The target is a VOC family protein from Aurantimonadaceae.

Target sequence: MAPQIEGVLETCLYVDDLMAATDFYRNVLGLKPIFSESRMAVYELGPASVLILFVKGATLEPVETPGGTIPPHDAGGAIHVAFAVAEESLPKWRARFDQFAITVASEVTWKQGGTSLYLHDPSGNLVELATPGLWPNYPRRLR

Starting minibinder sequence: RTVREIVENFTPEEFQKGVRIYKEFLKKQGTLELVADLTDDELASGIQMAFILYPELLEEFLQ

Folding the sequences together gives this model.
């Protein structure tokens, strides 16, 4: 029997311009910054989870650390990520996107419950804010 | 002392030294603007990560 994975510790996106991405993820989405440098920016996503924004093409070489070597990595095309948000926060999110002139590219109301708002970040990644209901392990709270 | 213990126990003078080192690191990279609108207090986690990922910055701090 395999040992247990306890969750997703790092969610990584690849961006064209780190300053533009910072404007979106920190200023529009309100994510708390942990660390920034020329190749990456790191944001808190709640307990034991971080979002890492890597500059596209900046991670093609191994990185040496005192504890060992990080192998290279990269991604092409648009990446999709979904952030869980509370159902009651949707009106505030809509108002915030309107305030910042962020286009909601699509909205889906799921038959089993939940709503998804789809946005594009400055690099063309598909960002989703999803309320509970679609996934069986994230049910709507009906009270 | 670990990096965490150093950062958690900063005196005000040590904290300002850490801020200067981290900001100078970003300036040399040409990326100081990434943190331009953060307060010094909001940089504390960044200083800790910088010392962990770039041990030469920690060495500079300890000198």
């Amino acid at each position: 029997m395999a040992p247990q994975i306890e969750g997703v510790l790092e969610t990584c996106l690849y961006v064209d311009d780190l300053m533009a991405a910072t404007d979106f993820y920190r200023n529009v989405l309100g994510l708390k910054p942990i660390f920034s440098e020329s190749r990456m920016a790191v944001y808190e996503l709640g307990p034991a989870s971080v979002l890492i924004l890597f500059v596209k093409g900046a991670t093609l070489e191994p990185v040496e650390t005192p504890g060992g070597t990080i192998p290279p990595h990269d991604a092409g095309g648009a990446i999709h990520v979904a952030f869980a948000v509370a159902e009651e926060s949707l009106p505030k999110w809509r108002a915030r996107f309107d305030q910042f002139a962020i286009t909601v590219a699509s909205e889906v109301t799921w038959k089993q419950g939940g709503t998804s708002l789809y946005l594009h970040d400055p690099s063309g990644n598909l960002v989703e804010l999803a309320t509970p209901g679609l996934w069986p392990n994230y049910p709507r709270r009906l009270r | 002392r670990t990096v965490r213990e150093i950062v958690e126990n900063f005196t005000p003078e040590e904290f300002q030294k850490g801020v200067r080192i981290y900001k100078e690191f970003l300036k040399k990279q040409g990326t100081l603007e990434l943190v331009a609108d953060l307060t010094d207090d909001e940089l504390a986690s960044g200083i800790q990560m910088a010392f962990i990922l770039y041990p030469e910055l920690l060495e500079e701090f300890l000198q």

All structures and binding outcomes described here are computed predictions, not laboratory measurements.

Leu26, in the binder's second helix, rests against target Glu37. With the starting design as the baseline, what does the edit Leu26 to Arg do?

Prediction: It is predicted to impair binding severely, and the baseline stays as it is. The variant cannot be placed reliably on the target, so its contacts are unknown. Although arginine could in principle pair with glutamate, this position may need leucine's compact, nonpolar shape.

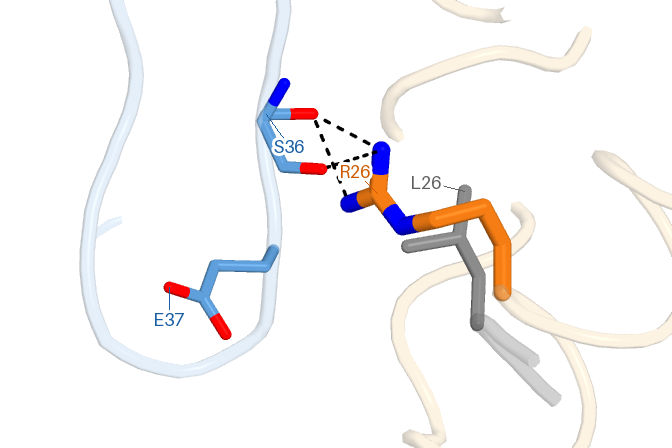
Binder Leu26 to Arg, with the old side chain in gray, the new one in orange, and target Ser36 and Glu37 in blue. Only one of the repeated predictions is pictured each time, with dashes for its possible hydrogen bonds; the text follows the consensus of the predictions, so the two can differ.

Ser45, in the binder's fourth helix, touches target Ile34 and hydrogen bonds to its backbone. How does Ser45 to Val fare?

Prediction: The edit is predicted to be very damaging and is dropped. Valine still touches Ile34 but has no hydroxyl for the hydrogen bond. That loss may contribute, and a side chain that branches so near the backbone may also fit this helical site poorly.

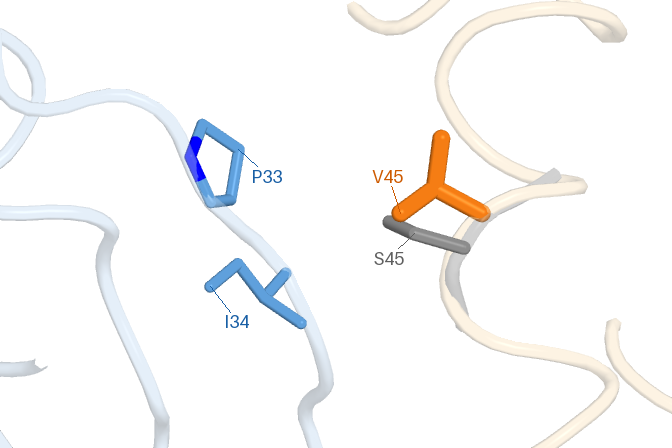
Binder Ser45 to Val, beside target Pro33 and Ile34.

In the second helix, binder Tyr22 lies against target Phe35 and hydrogen bonds to the backbone of target Ser36. What follows from Tyr22 to Trp?

Prediction: This edit is predicted to impair binding greatly, so tyrosine stays. No dependable model of the complex emerges. Tryptophan is aromatic too, but its larger ring system probably cannot reproduce tyrosine's fit and hydrogen bond.

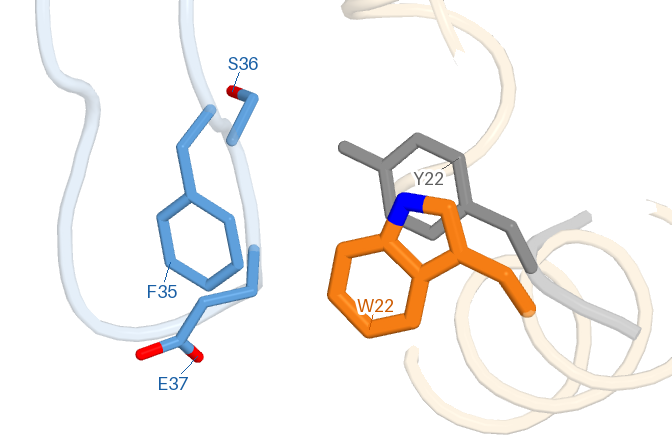
Binder Tyr22 to Trp, with target Phe35, Ser36 and Glu37.

Binder Leu34, in the third helix, nestles against target Leu18, Met19 and Ser36, while its backbone hydrogen bonds to target Arg26. What is the effect of Leu34 to Met?

Prediction: Methionine is predicted to be damaging and is not kept. It makes the same contacts, although binder Gln29 loses its hydrogen bond to target Glu37. Branched leucine may fill this largely hydrophobic patch more firmly than flexible methionine does.

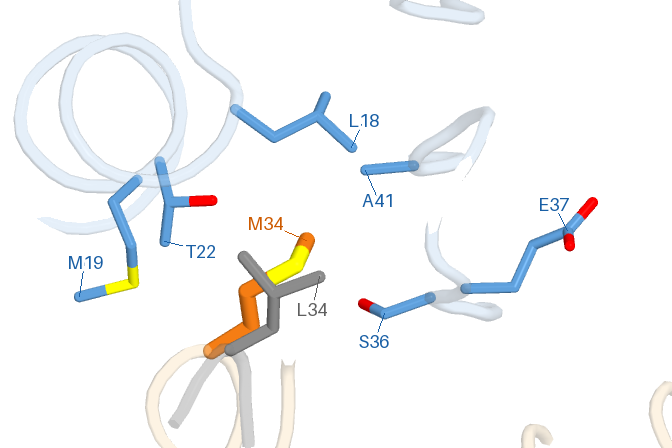
Binder Leu34 to Met, among target residues including Leu18, Met19, Thr22 and Ser36.

Gln29, in the binder's second helix, touches and hydrogen bonds to target Glu37 and Ser38, including the Ser38 backbone. How does Gln29 to Glu compare with the baseline?

Prediction: It is predicted to impair binding sharply, and glutamine remains. Glutamate preserves the bonds to Ser38 but puts a negative charge next to Glu37, and binder Leu34 loses contact with target Ser36. Trading a hydrogen bond for charge repulsion is the likely cause.

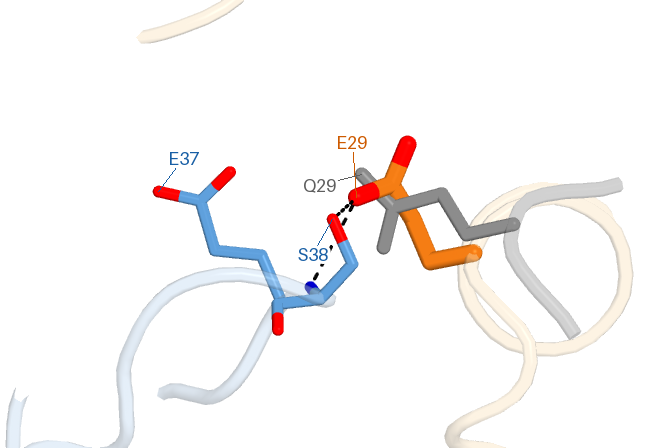
Binder Gln29 to Glu, next to target Glu37 and Ser38.

Binder Glu33 leans on target Met19 from the third helix. What happens with Glu33 to Thr?

Prediction: The edit is predicted to impair binding and is set aside. Threonine still reaches Met19, but other contacts shift. Target Arg26 loses its salt bridge to binder Asp37 and bonds to the backbone of binder Ala36 in place of Leu34. Binder Gln29 loses its bond to target Glu37, while binder Glu42 meets target Lys32 and Pro33. The polar losses may outweigh the gains.

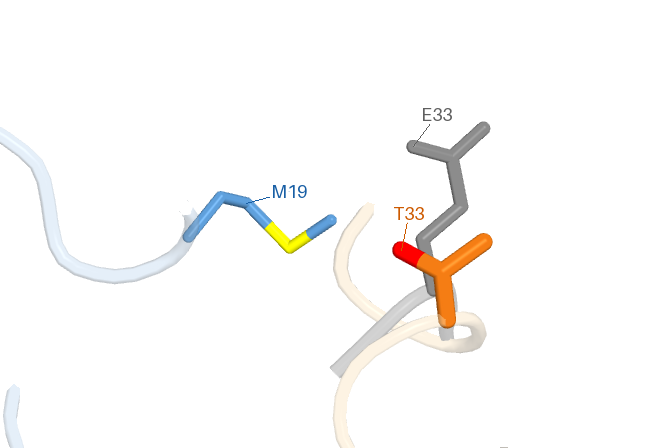
Binder Glu33 to Thr, beside target Met19.

Binder Ser45 offers target Ile34 a small contact surface and a hydrogen bond to its backbone. What does Ser45 to Trp do?

Prediction: Tryptophan is predicted to be damaging, so serine stays. The ring reaches target Lys32, Ile34 and Glu44, and binder Glu42 gains contact with target Lys32 and Pro33, but the hydrogen bond is gone. Broader contact apparently does not make up for replacing a small polar residue here.

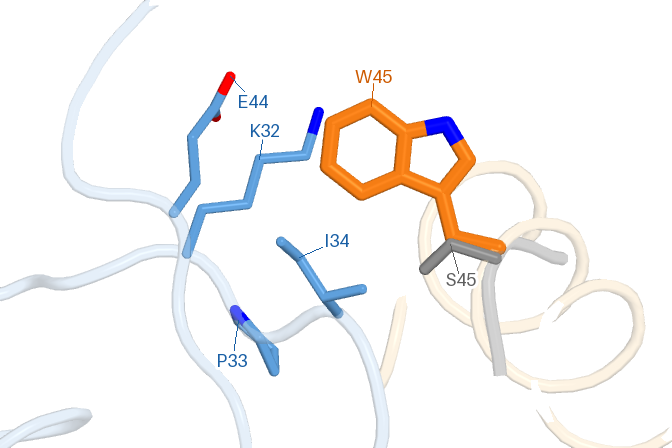
Binder Ser45 to Trp, with target Lys32, Pro33, Ile34 and Glu44.

The ring of binder Tyr22 meets target Phe35, and its hydroxyl bonds to the backbone of target Ser36. How does Tyr22 to Phe turn out?

Prediction: The edit is predicted to be highly damaging and is discarded. The variant has no trustworthy bound arrangement. Because only the hydroxyl is removed, its hydrogen bond to Ser36 is probably an important anchor.

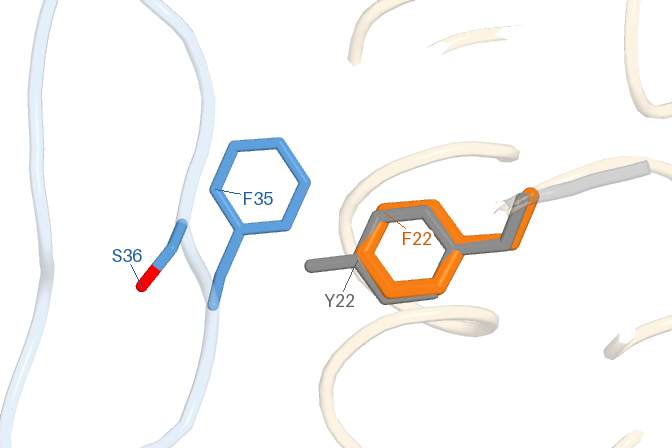
Binder Tyr22 to Phe, near target Phe35 and Ser36.

Ala50, in the binder's fourth helix, only grazes target Phe35. What is expected of Ala50 to Trp?

Prediction: It is predicted to impair binding drastically, and alanine is retained. Where this variant would sit on the target is uncertain. One possibility is that so large a ring crowds the binder residues already gathered around Phe35.

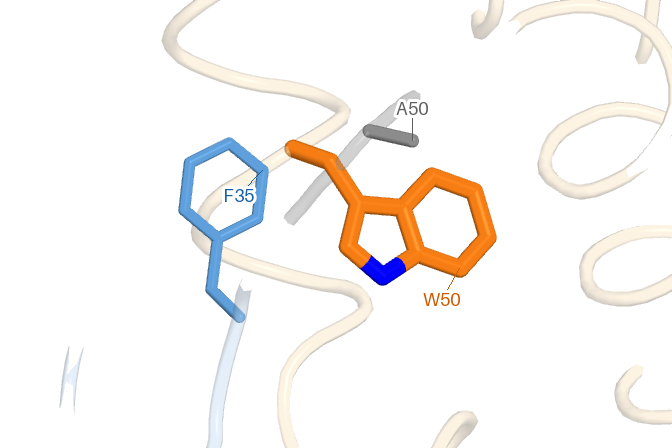
Binder Ala50 to Trp, beside target Phe35.

At the same binder position, on the fringe of target Phe35, what about Ala50 to Glu?

Prediction: Glutamate is predicted to be damaging, leaving the baseline unchanged. It hardly reaches Phe35, while binder Leu34 loses its packing against target Ser36 and binder Ser45 its packing against target Ile34. A longer, charged side chain may unsettle a nonpolar spot suited to a small residue.

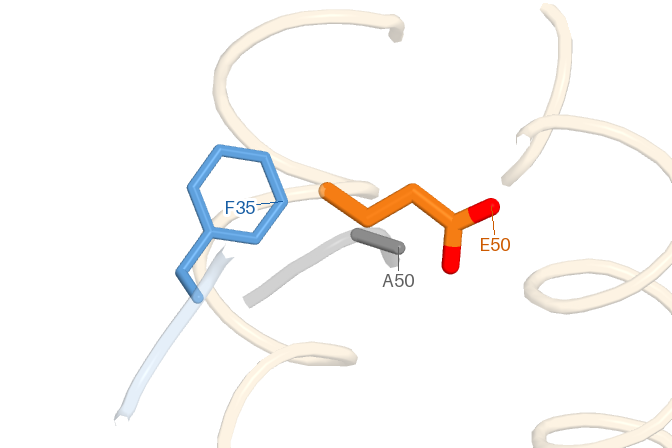
Binder Ala50 to Glu, beside target Phe35.

Arg1, in the loop at the binder's amino terminus, makes no lasting contact with the target. What comes of Arg1 to Met?

Prediction: The edit is predicted to improve binding, and this variant becomes the baseline. Met1 has no stable target contact either. Target Arg26 now bonds to the backbone of binder Asp37, giving up its salt bridge to that residue and its bond to the backbone of binder Leu34. Binder Glu42 gains contact with target Pro33. These indirect shifts do not clearly explain the gain.

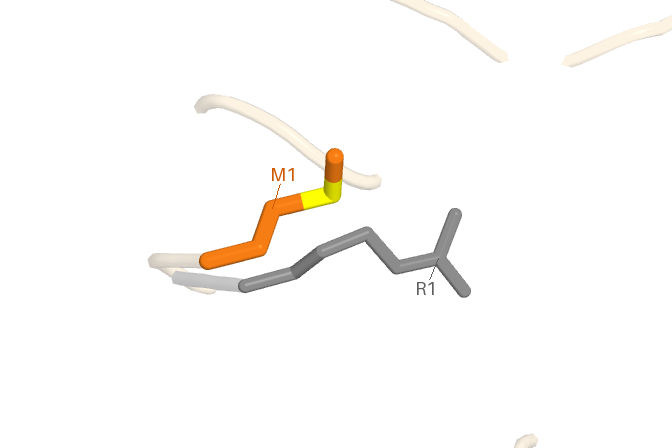
Binder Arg1 to Met, with no target residue near enough to be shown.

Binder Leu38, in the loop between the third and fourth helices, touches target Pro33 in the new baseline. How does Leu38 to Trp fare?

Prediction: Tryptophan is predicted to be advantageous and joins Met1 in the baseline. It spreads across target Pro33, Ile34, Phe35 and Ser36. Binder Asp37 regains its salt bridge with target Arg26, although binder Ser45 loses its hydrogen bond to target Ile34. The broad ring probably helps by covering a stretch of strand that leucine does not reach.

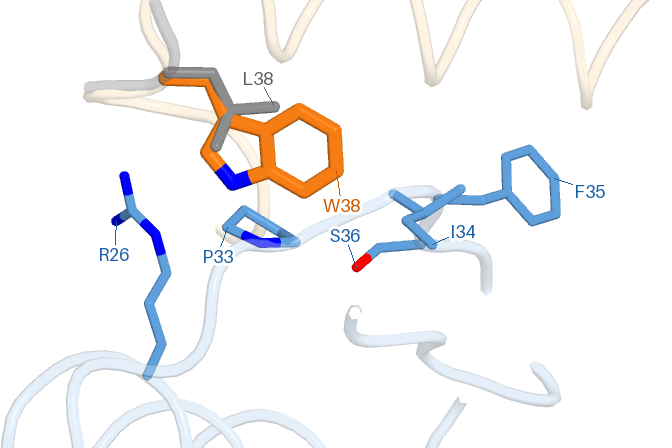
Binder Leu38 to Trp, with target Arg26 and Pro33 through Ser36.

With binder Trp38 lying along target Pro33 through Ser36, what is the effect of Trp38 to Tyr?

Prediction: The edit is predicted to be tolerated, with about the same result as the baseline, which keeps Trp38. Tyrosine touches target Arg26 and Pro33 and hydrogen bonds to target Ser36, while binder Ser45 recovers its bond to the backbone of target Ile34. These polar gains may offset the reduced coverage of the strand.

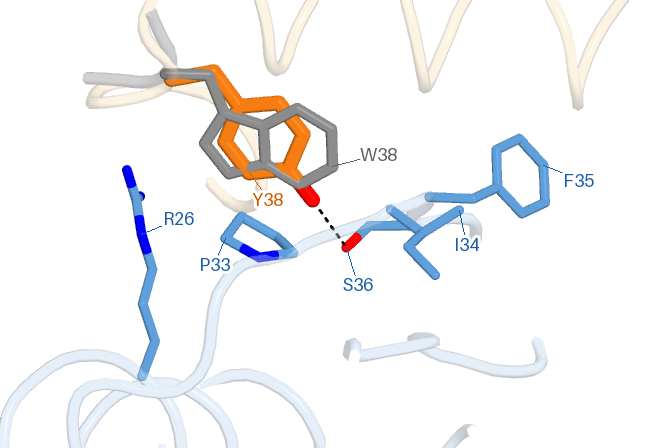
Binder Trp38 to Tyr, alongside target Arg26 and Pro33 through Ser36.

Met49, in the binder's fourth helix, presses against target Phe35. What does Met49 to Phe do?

Prediction: It is predicted to impair binding, so methionine stays. Phenylalanine touches both Ile34 and Phe35 on the target, and binder Ser45 again bonds to the Ile34 backbone. The contacts do not account for the decline, though a rigid ring may adapt to this surface less well than methionine.

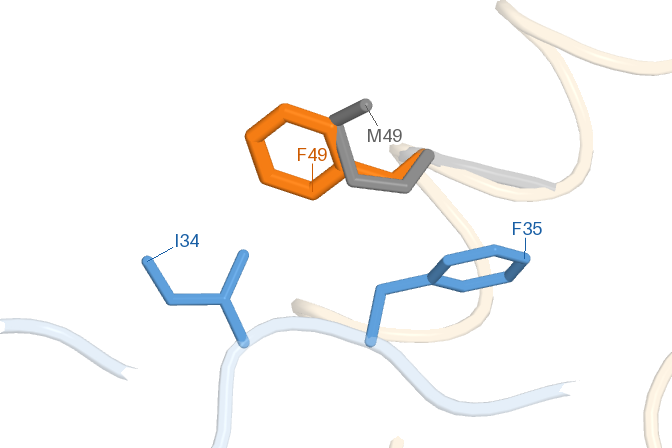
Binder Met49 to Phe, next to target Ile34 and Phe35.

In the current baseline, binder Ser45 touches target Ile34 without a hydrogen bond. What follows from Ser45 to Tyr?

Prediction: Tyrosine is predicted to be damaging and is not adopted. It keeps contact with Ile34 and adds target Lys32. Valine, tryptophan and tyrosine all fall short here, the last with no hydrogen bond to lose, which suggests that serine's small size matters.

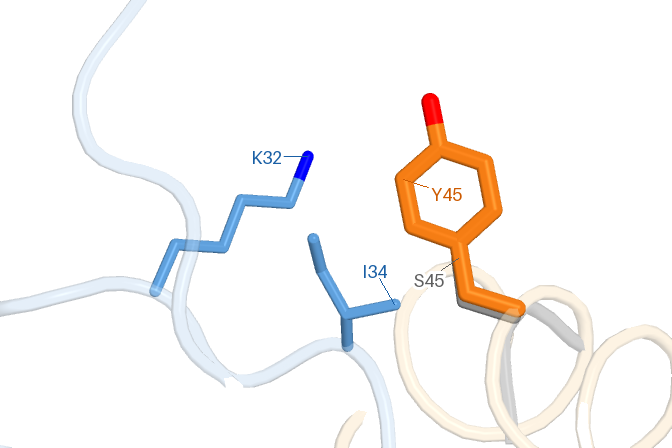
Binder Ser45 to Tyr, near target Lys32 and Ile34.

Binder Tyr22 still rests on target Phe35 and bonds to the backbone of target Ser36. How does Tyr22 to Arg compare?

Prediction: Arginine is predicted to impair binding severely and is dropped. The modelled complex is too uncertain to read contacts from. Together with the tryptophan and phenylalanine variants, this suggests that the site needs both a ring and a precisely placed hydrogen bond donor.

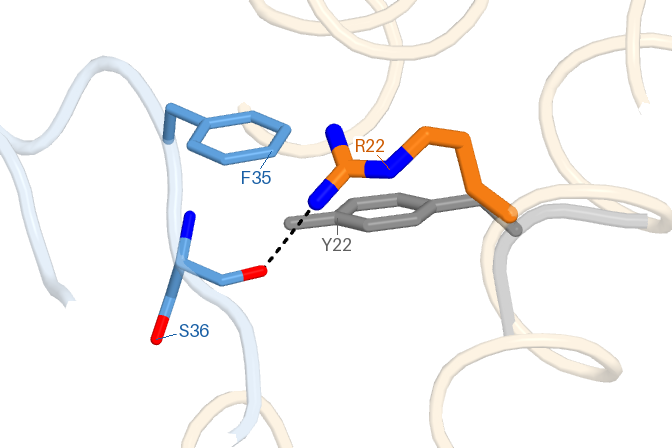
Binder Tyr22 to Arg, with target Phe35 and Ser36.

Back in the loop where binder Trp38 covers target Pro33 through Ser36, what happens with Trp38 to Val?

Prediction: The edit is predicted to be very damaging, and tryptophan remains. Valine only brushes target Arg26 and Pro33, and binder Asp37 loses its salt bridge to Arg26. Reach seems to matter here, since tryptophan and tyrosine do best, leucine less well, and short valine poorly.

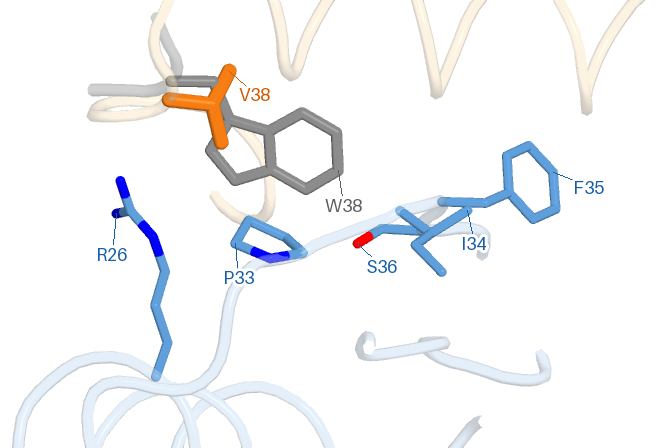
Binder Trp38 to Val, with target Arg26 and Pro33 through Ser36.

Binder Tyr54, in the loop after the fourth helix, touches and hydrogen bonds to target Glu37. What is expected of Tyr54 to Arg?

Prediction: Arginine is predicted to be tolerated, with no clear change, so the baseline keeps tyrosine. The new side chain makes only marginal contact with Glu37 and forms no salt bridge, while binder Phe25 comes to rest against that glutamate. The tyrosine's hydrogen bond appears dispensable, perhaps because Phe25 compensates.

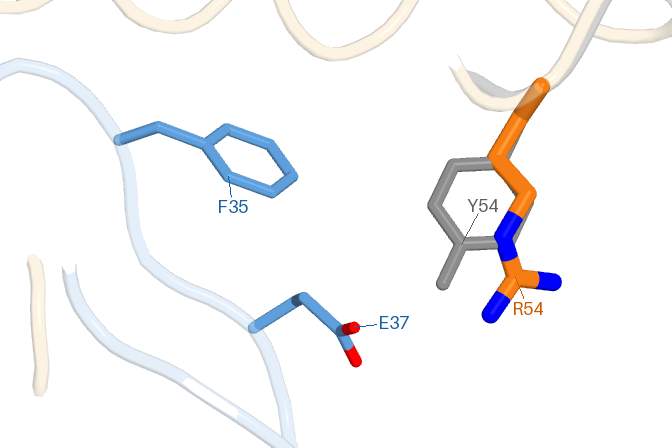
Binder Tyr54 to Arg, near target Phe35 and Glu37.

The best design overall carries Arg1 to Met and Leu38 to Trp. Together these edits are predicted to improve binding greatly over the starting design, and the interface is modelled with confidence.

Final sequence: MTVREIVENFTPEEFQKGVRIYKEFLKKQGTLELVADWTDDELASGIQMAFILYPELLEEFLQ

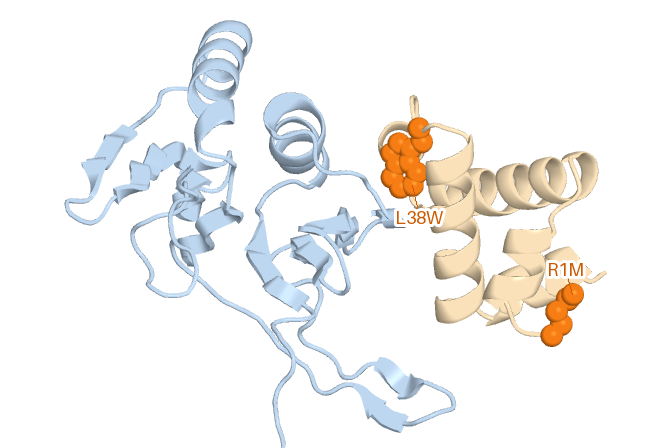
The whole final complex, with the target in pale blue, the binder in pale orange, and binder Met1 and Trp38 as orange spheres.

Against this target, the predictions favor a binder that covers the strand from target Ile34 to Glu37, the flanking Pro33 and Ser38, and the nearby helix bearing Leu18, Met19 and Arg26. Along the strand, they favor tyrosine at binder position 22, with its ring on target Phe35 and its hydroxyl at the Ser36 backbone, and a large aromatic residue, tryptophan or tyrosine, at binder position 38. The neutral amide of binder Gln29 suits target Glu37 and Ser38. Binder Leu26, Leu34 and Met49 supply nonpolar packing, and they and Glu33 are each preferred to the replacement tried.

In the final model, binder Asp37 and Glu42 also form salt bridges with target Arg26, binder Gly46 bonds backbone to backbone with target Ile34, and binder Leu53 touches target Phe35, though no variant tests these positions. Binder position 54 accepts arginine, and methionine is favored over arginine at position 1 for no evident reason.

The predictions argue against replacing binder Tyr22, enlarging binder Ser45 or Ala50, or putting arginine at position 26 or a short side chain at position 38. They also disfavor a negative charge beside target Glu37. Added bulk is predicted to help at binder position 38, but at positions 45 and 49 it brings wider contact and weaker predicted binding.